# Fitting a minibinder to a Bacteroidota transcriptional regulator

How can a small protein cover an oily surface while accommodating the charges around it? This site on a Bacteroidota transcriptional regulator poses that problem: its helices display leucine, methionine and valine beside arginine, aspartate and glutamate.

Target sequence: MKVLIEGLSDTFDNRVRLGIMSMLMVNDWVEFTSFKSMLDLTDGRLASHLKVLEGESYIEVQKQFIGRKPNTSYRATPQGRKAFNDHLDALEKLLKLRSPNGNQSGENKEPKT

Starting binder, 91 residues: QKLTRREVAREAIQAAYKLWRRFRRQLQQQQQGQQLEQEEEEFASELVEAAFRFFPNEEDRKLALLFRDNLDGEDAAFIYAAFLAKKAAKQ

Computed backbone of the complex, before any changes:
Amino acid sequence: MKVLIEGLSDTFDNRVRLGIMSMLMVNDWVEFTSFKSMLDLTDGRLASHLKVLEGESYIEVQKQFIGRKPNTSYRATPQGRKAFNDHLDALEKLLKLRSPNGNQSGENKEPKT
Amino acid sequence: QKLTRREVAREAIQAAYKLWRRFRRQLQQQQQGQQLEQEEEEFASELVEAAFRFFPNEEDRKLALLFRDNLDGEDAAFIYAAFLAKKAAKQ
């Protein structure tokens, strides 16, 4: 289903990964637990999606300990921000094609093809 | 004090995800298709209402309606939130 518009990304054709990236676009560092609660995910499902984004170099990870507890946070990379924006630009074009507000046929001069 | 564009976007995204989490719970409890269809319509209307509250300009309104009319409810929530994030991050 990606045949219509160049720039659509299989990585962001996933509700969860799109949601992760949306949070990162408007925050700096976001903790693993914040994603879990906001997106209603198990640890394993969230970790799997984050691993995909890391593998694309779209996010970076910062791991540290606060006392004896692990603290893992994520931030969008410039490459990830660009890929996210490109995907949404392509998606907007796709959705506008499906909802033709160009139903104003230009009553006078519409070329017929 | 007024919120910045990023702070508004953060709240709007949180609101969209909160509505989506509620809708998921309702879906898990639904057994009849007629009731499910009604719940999805109600969720889509609430998503559009939330969008208008946070970004009441005409372009965002058109996008919210476009998503409502062309996407399933769960996808609409996430795609709308993503567009808000994109707009806010351009600052």

All structures and changes in binding described here come from prediction, not from measurement. Each variant is made from, and compared with, the best design so far. Edits are always in the binder, which meets the target mainly through helices 1, 3 and 4.

## The polar rim and its hydrophobic neighbours

What does R24Y+A81K do? Binder R24 forms a salt bridge with target D40 and hydrogen-bonds to its backbone, while binder A81 grazes target S22. The variant is a far poorer predicted binder and cannot be placed reliably on the target. Tyrosine lacks the charge for a salt bridge, and lysine may crowd the space that alanine occupies, so either edit could be responsible.

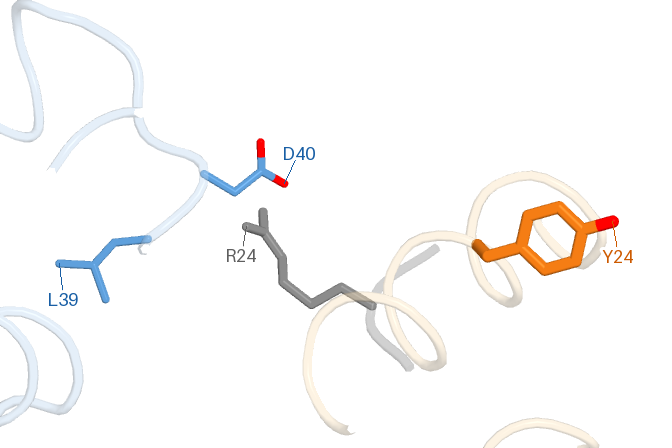
R24Y, overlaid on the earlier design's pose, with the old side chain gray, the new one orange and target L39 and D40 blue. These views use one predicted model apiece and draw its polar contacts as dashes; the text goes by what most predictions agree on, which may be fewer bonds.

How does R21Y+K86A fare? Binder R21 hydrogen-bonds to the backbone of target M38 and rests against target D40. Binder K86 lies along the target's N85 and L88 and pairs with its D89. This is a poorer predicted binder. The tyrosine keeps only the D40 contact, the alanine hardly reaches the target, and binder R24 loses its salt bridge too. Losing polar links on both helices probably contributes.

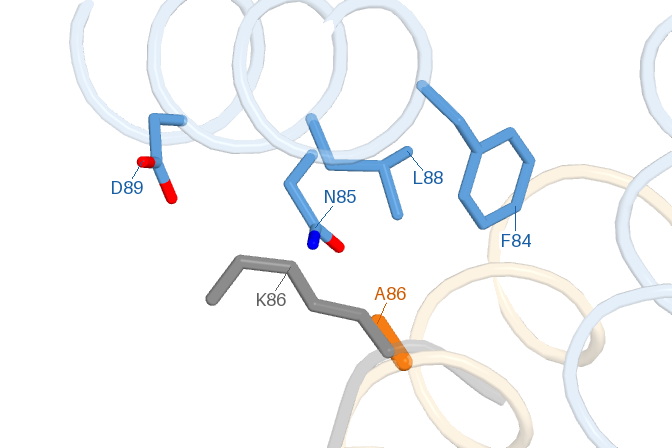
K86A beside target F84, N85, L88 and D89.

What follows from N70W+A85N? Binder N70 brushes the target's L95, R98 and S99, and binder A85 sits against target S22. The result is a much poorer predicted binder with no dependable placement. Both replacements are larger, so crowding is plausible at either site.

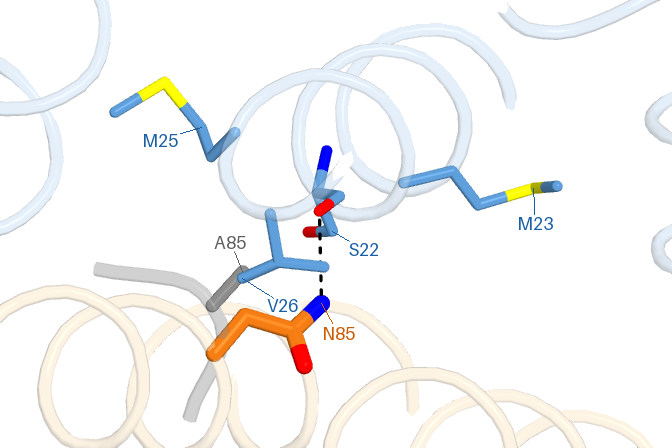
A85N beside target S22, M23, M25 and V26.

What about I13L+I79E, where the old isoleucines contact target V26 and L91, respectively? The variant is a far poorer predicted binder, and its position is uncertain. Burying a charged glutamate against leucine seems the likelier cost, although the altered branching at binder position 13 may also matter.

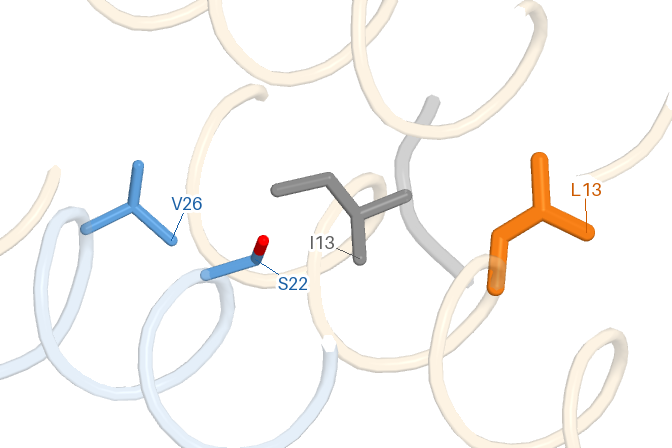
I13L, overlaid on the earlier design's pose, near target S22 and V26.

How does F67Q+A89T compare, given that the phenylalanine leans on target L95 and the alanine on target M25? It is a much poorer predicted binder. Both new residues keep those partners, and binder R6 gains contact with target V26, so the contacts do not explain the decline. More polar side chains may suit these oily partners less well.

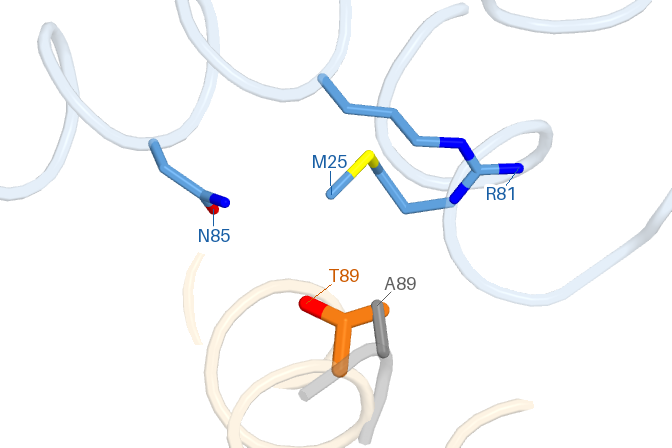
A89T beside target M25, R81 and N85.

## The surface around target G19 and S22

What happens with Y17S+A82N? Binder Y17 hydrogen-bonds to the backbone of target G19 and touches the target's M23, M38 and L39. Binder A82 nestles among the target's L18, F84 and L88. A far poorer predicted binder results, with no clear docking position. Serine probably leaves the ring's space empty, while asparagine brings a larger, polar group into a hydrophobic recess.

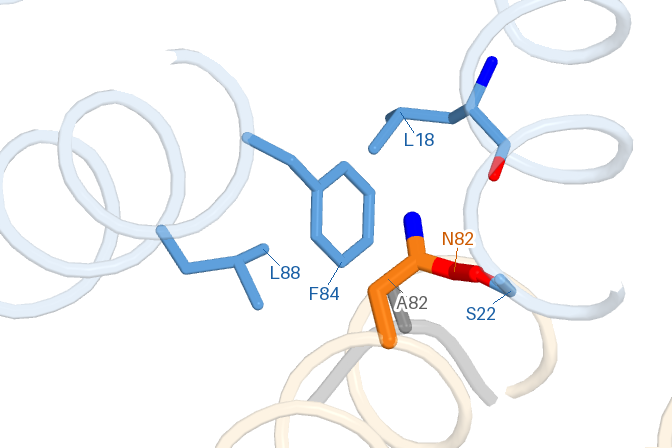
A82N among target L18, S22, F84 and L88.

And F78D+A82N, which pairs that same alanine edit with a change to the ring covering target R15, G19 and L39? This too is a far poorer predicted binder whose placement is unresolved. Aspartate could in principle pair with arginine, but it is unlikely to replace a broad nonpolar surface. The shared A82N could also account for both outcomes.

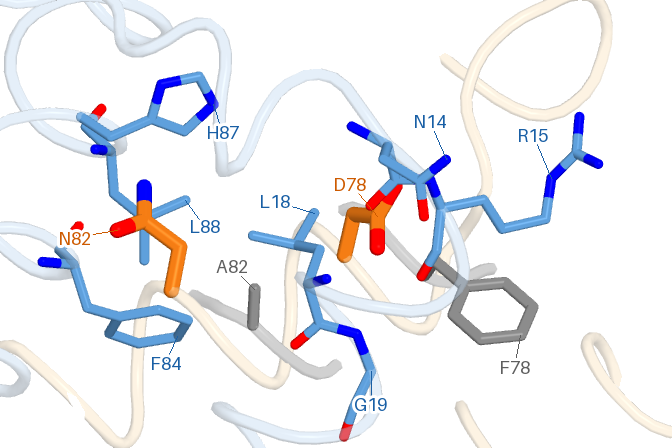
F78D+A82N, overlaid on the earlier design's pose, near target R15, L18, G19, F84 and L88.

What does L63F+F78N bring? Binder L63 touches target E92, and binder F78 spans the patch just described. The variant is a much poorer predicted binder, lacking a trustworthy pose. A neutral polar residue at position 78 may leave the same gap as a charged one, though the added bulk at position 63 is not tested separately.

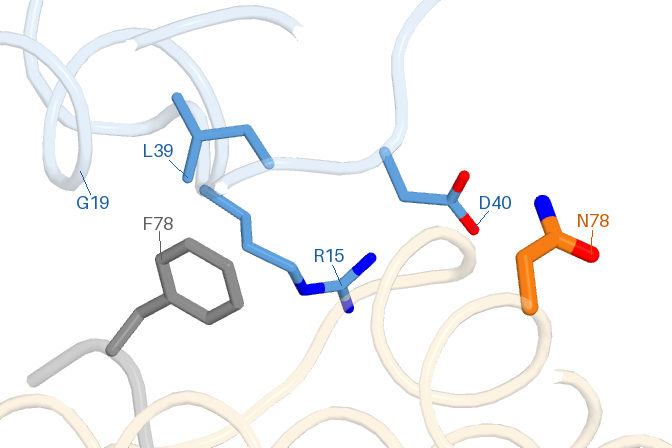
F78N, overlaid on the earlier design's pose, near target R15, G19, L39 and D40.

How does the design respond to R6Q+A82V? Binder R6 hydrogen-bonds to the backbone of target M25 but lies near the like charge of target R81, and binder A82 occupies its hydrophobic recess. The design becomes a far poorer predicted binder, with no settled placement. Valine is nonpolar, so size could be the problem it shares with asparagine at position 82. Removing the arginine may contribute as well.

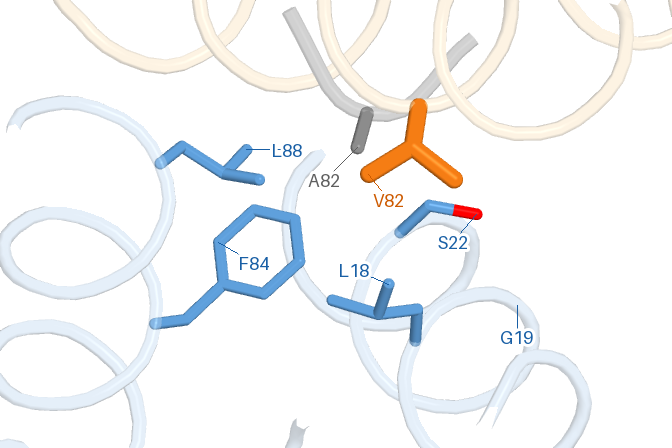
A82V among target L18, G19, S22, F84 and L88.

What is the effect of A85L+A88G, where the first alanine meets target S22 and the second skims target V26? It yields a much poorer predicted binder that cannot be positioned with confidence. Leucine, like asparagine earlier, may be too large for position 85, and glycine tends to loosen a helix.

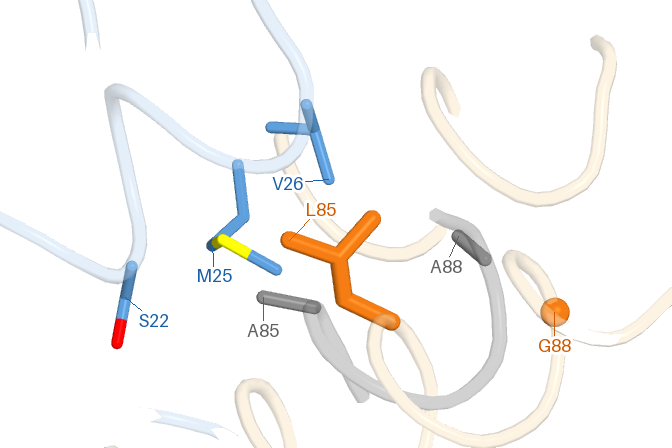
A85L+A88G, overlaid on the earlier design's pose, near target S22, M25 and V26.

Where does Y17F+L71F lead? Binder Y17 bonds to the backbone of target G19 amid methionine and leucine side chains, and binder L71 reaches from a loop to target L95. This is a better predicted binder and becomes the best design so far. Binder F17 gives up the hydrogen bond but touches the target's G19, M38 and L39, while binder F71 covers target L91 as well as L95. The hydroxyl thus appears dispensable, and wider hydrophobic coverage may help, although neither edit can be credited alone.

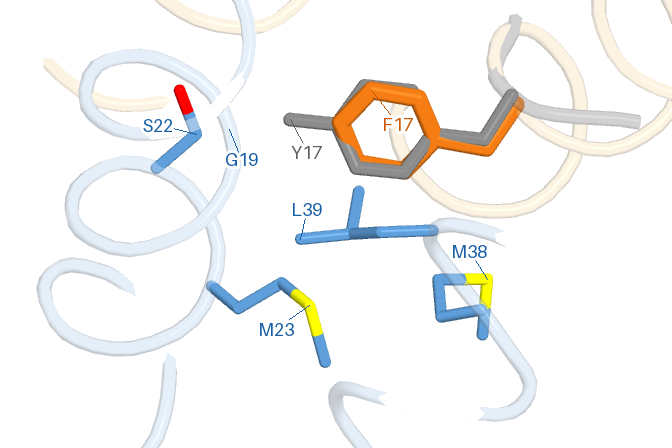
Y17F among target G19, S22, M23, M38 and L39.

## The edges at target R15, N27 and E92

With Y17F+L71F carried forward, what does E74Y+D75E do? Binder E74 now only grazes target R15, with which binder D75 forms a salt bridge. The variant is a poorer predicted binder. The tyrosine rests against that arginine and the glutamate keeps the bridge, so local contacts offer little explanation. Binder R6 and I13 both lose contact with target V26, suggesting a shift in how helix 1 sits.

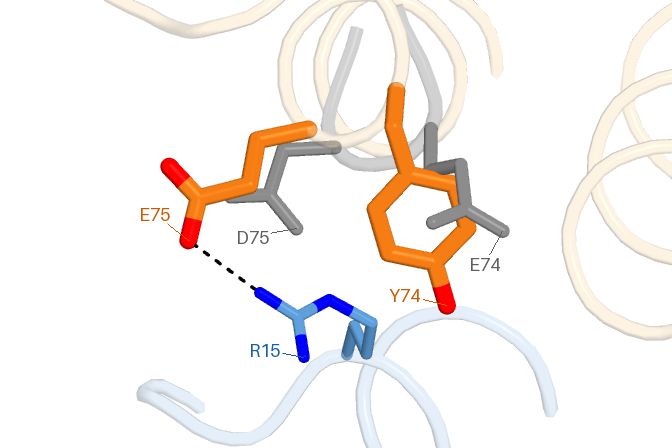
E74Y+D75E beside target R15.

What comes of E40D+F83A? Binder E40, in helix 2, has no lasting target contact, whereas binder F83 lies against target L88 and E92. A poorer predicted binder emerges. The aspartate likewise finds no steady partner, and the alanine scarcely reaches either of the ring's neighbours, making lost packing the likelier cause.

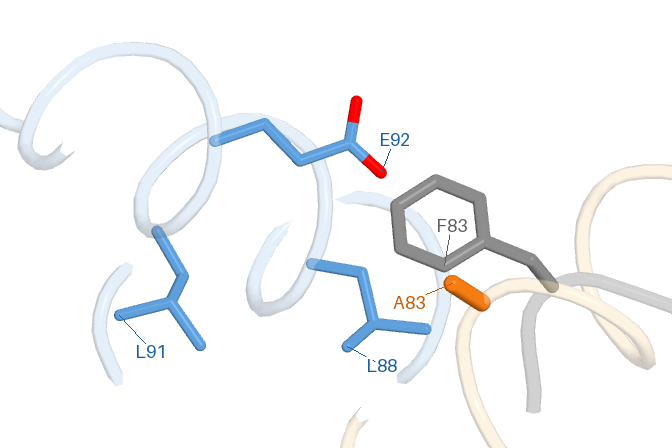
F83A beside target L88, L91 and E92.

How does R10I+N70Q perform? Binder R10 touches target V26 and N27, hydrogen-bonding to the valine's backbone and to the asparagine, and binder N70 now rests on target L95. It is a poorer predicted binder. The new residues still touch V26 and L95, respectively, but isoleucine's side chain cannot hydrogen-bond, and binder R6 loses its bond to the backbone of target N27. This edge seems to favor hydrogen-bond donors.

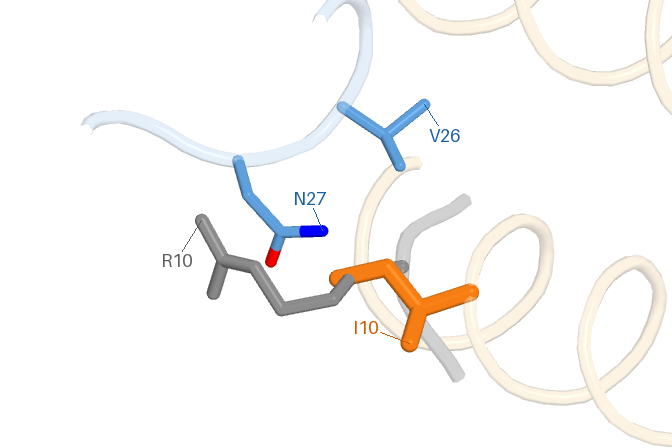
R10I beside target V26 and N27.

What if the same arginine edit comes as R10I+E59Y? Binder E59 forms a salt bridge with target K96 but sits near the like charge of target E92. Again the variant is a poorer predicted binder. The tyrosine touches and hydrogen-bonds to both residues, while the isoleucine keeps only target V26. The repeated decline points toward R10I, though the lost salt bridge may also count.

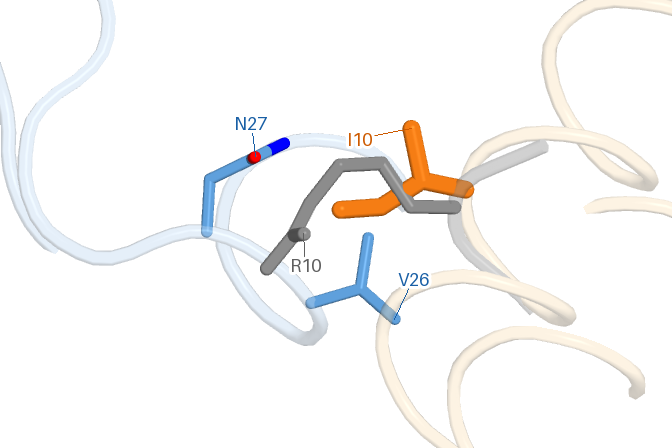
R10I with target V26 and N27.

## The binder's framework and helix 4

What does K2P+E39I change, when neither old residue makes steady contact with the target? It gives a better predicted binder, which becomes the best design so far. Neither new residue engages the target, so contacts do not explain the gain. Proline near the chain's start or isoleucine in helix 2 might favor the binder's own fold.

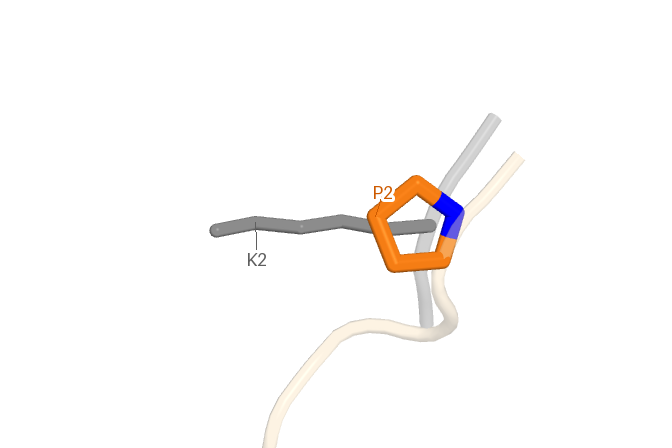
K2P, with no target residue close enough to be drawn.

With those edits also retained, how does D75W+F78Q fare? Binder D75 pairs with target R15, and binder F78 covers the target's R15, G19 and L39. The variant is a far poorer predicted binder with no reliable docking position. It removes a charge partner and a hydrophobic ring together. Every polar replacement tried for F78 accompanies a large decline, suggesting that the ring matters, although none is tested alone.

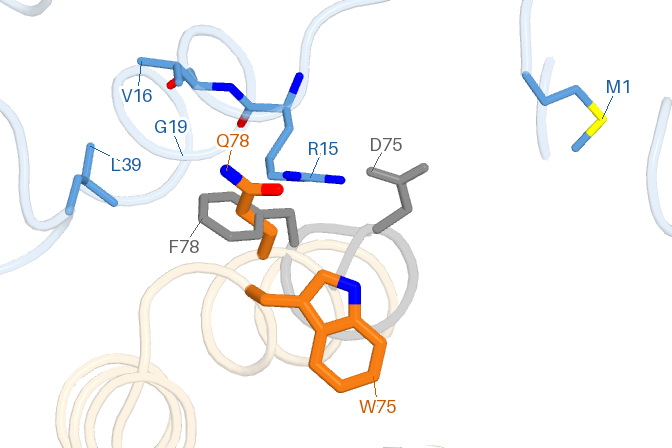
D75W+F78Q, overlaid on the earlier design's pose, near target R15, V16, G19 and L39.

What happens with F43T+F83A? Binder F43 has no persistent target contact, and binder F83 meets target L88 and E92. This is a much poorer predicted binder. The threonine stays out of the interface, and the alanine only brushes L88. The decline exceeds that of E40D+F83A, perhaps because F43 supports the binder's fold, though the parent designs also differ.

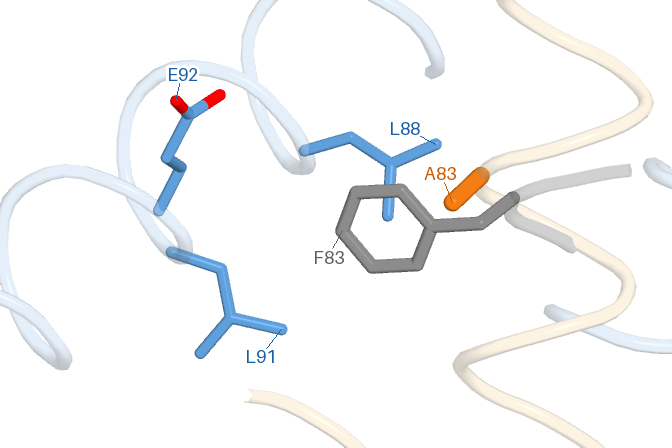
F83A with target L88, L91 and E92.

How does I79P+K86R compare? Binder I79 touches target L91, while binder K86 lies along the target's N85 and L88 and pairs with its D89. The outcome is a far poorer predicted binder. Arginine keeps the lysine's contacts and adds a salt bridge to target E92, but proline makes only glancing contact with target L18 and L91. Proline probably distorts helix 4, outweighing any benefit from the added charge pair.

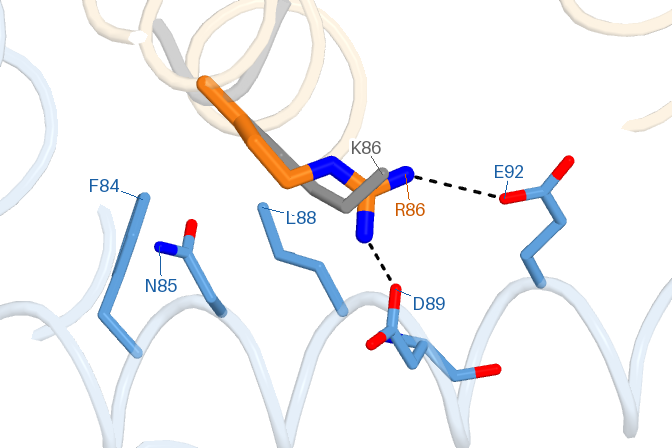
K86R beside target F84, N85, L88, D89 and E92.

## The whole interface

The best design overall carries K2P+Y17F+E39I+L71F. It is a far better predicted binder than the start, and its interface is modelled with confidence.

Final sequence: QPLTRREVAREAIQAAFKLWRRFRRQLQQQQQGQQLEQIEEEFASELVEAAFRFFPNEEDRKLALLFRDNFDGEDAAFIYAAFLAKKAAKQ

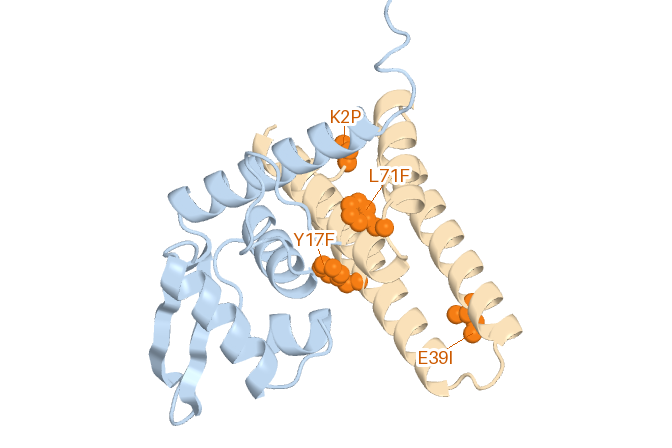
The final complex, with the target pale blue, the binder pale orange and side chains that differ from the start as orange spheres.

Because the edits come in pairs, what this target wants at each position remains an inference. The predictions favor aromatic rings over its hydrophobic patches: binder F17 against target M38 and L39, binder F71 against target L91 and L95, binder F78 across target R15, G19 and L39, and binder F83 against target L88. They also favor nonpolar side chains at binder positions 67 and 79, and small alanines at 81, 82 and 85, where helix 4 approaches target S22.

Around the rim, the predictions favor arginines at binder positions 6, 10 and 21 to donate hydrogen bonds to the target's backbone, with binder D75 opposite target R15 and binder K86 opposite target D89. Positions outside the interface can matter too. The changes to avoid, as modelled, are enlarging the close-fitting alanines, exchanging interface rings for small or polar side chains, placing charge against the target's leucines, and putting proline or glycine into helix 4.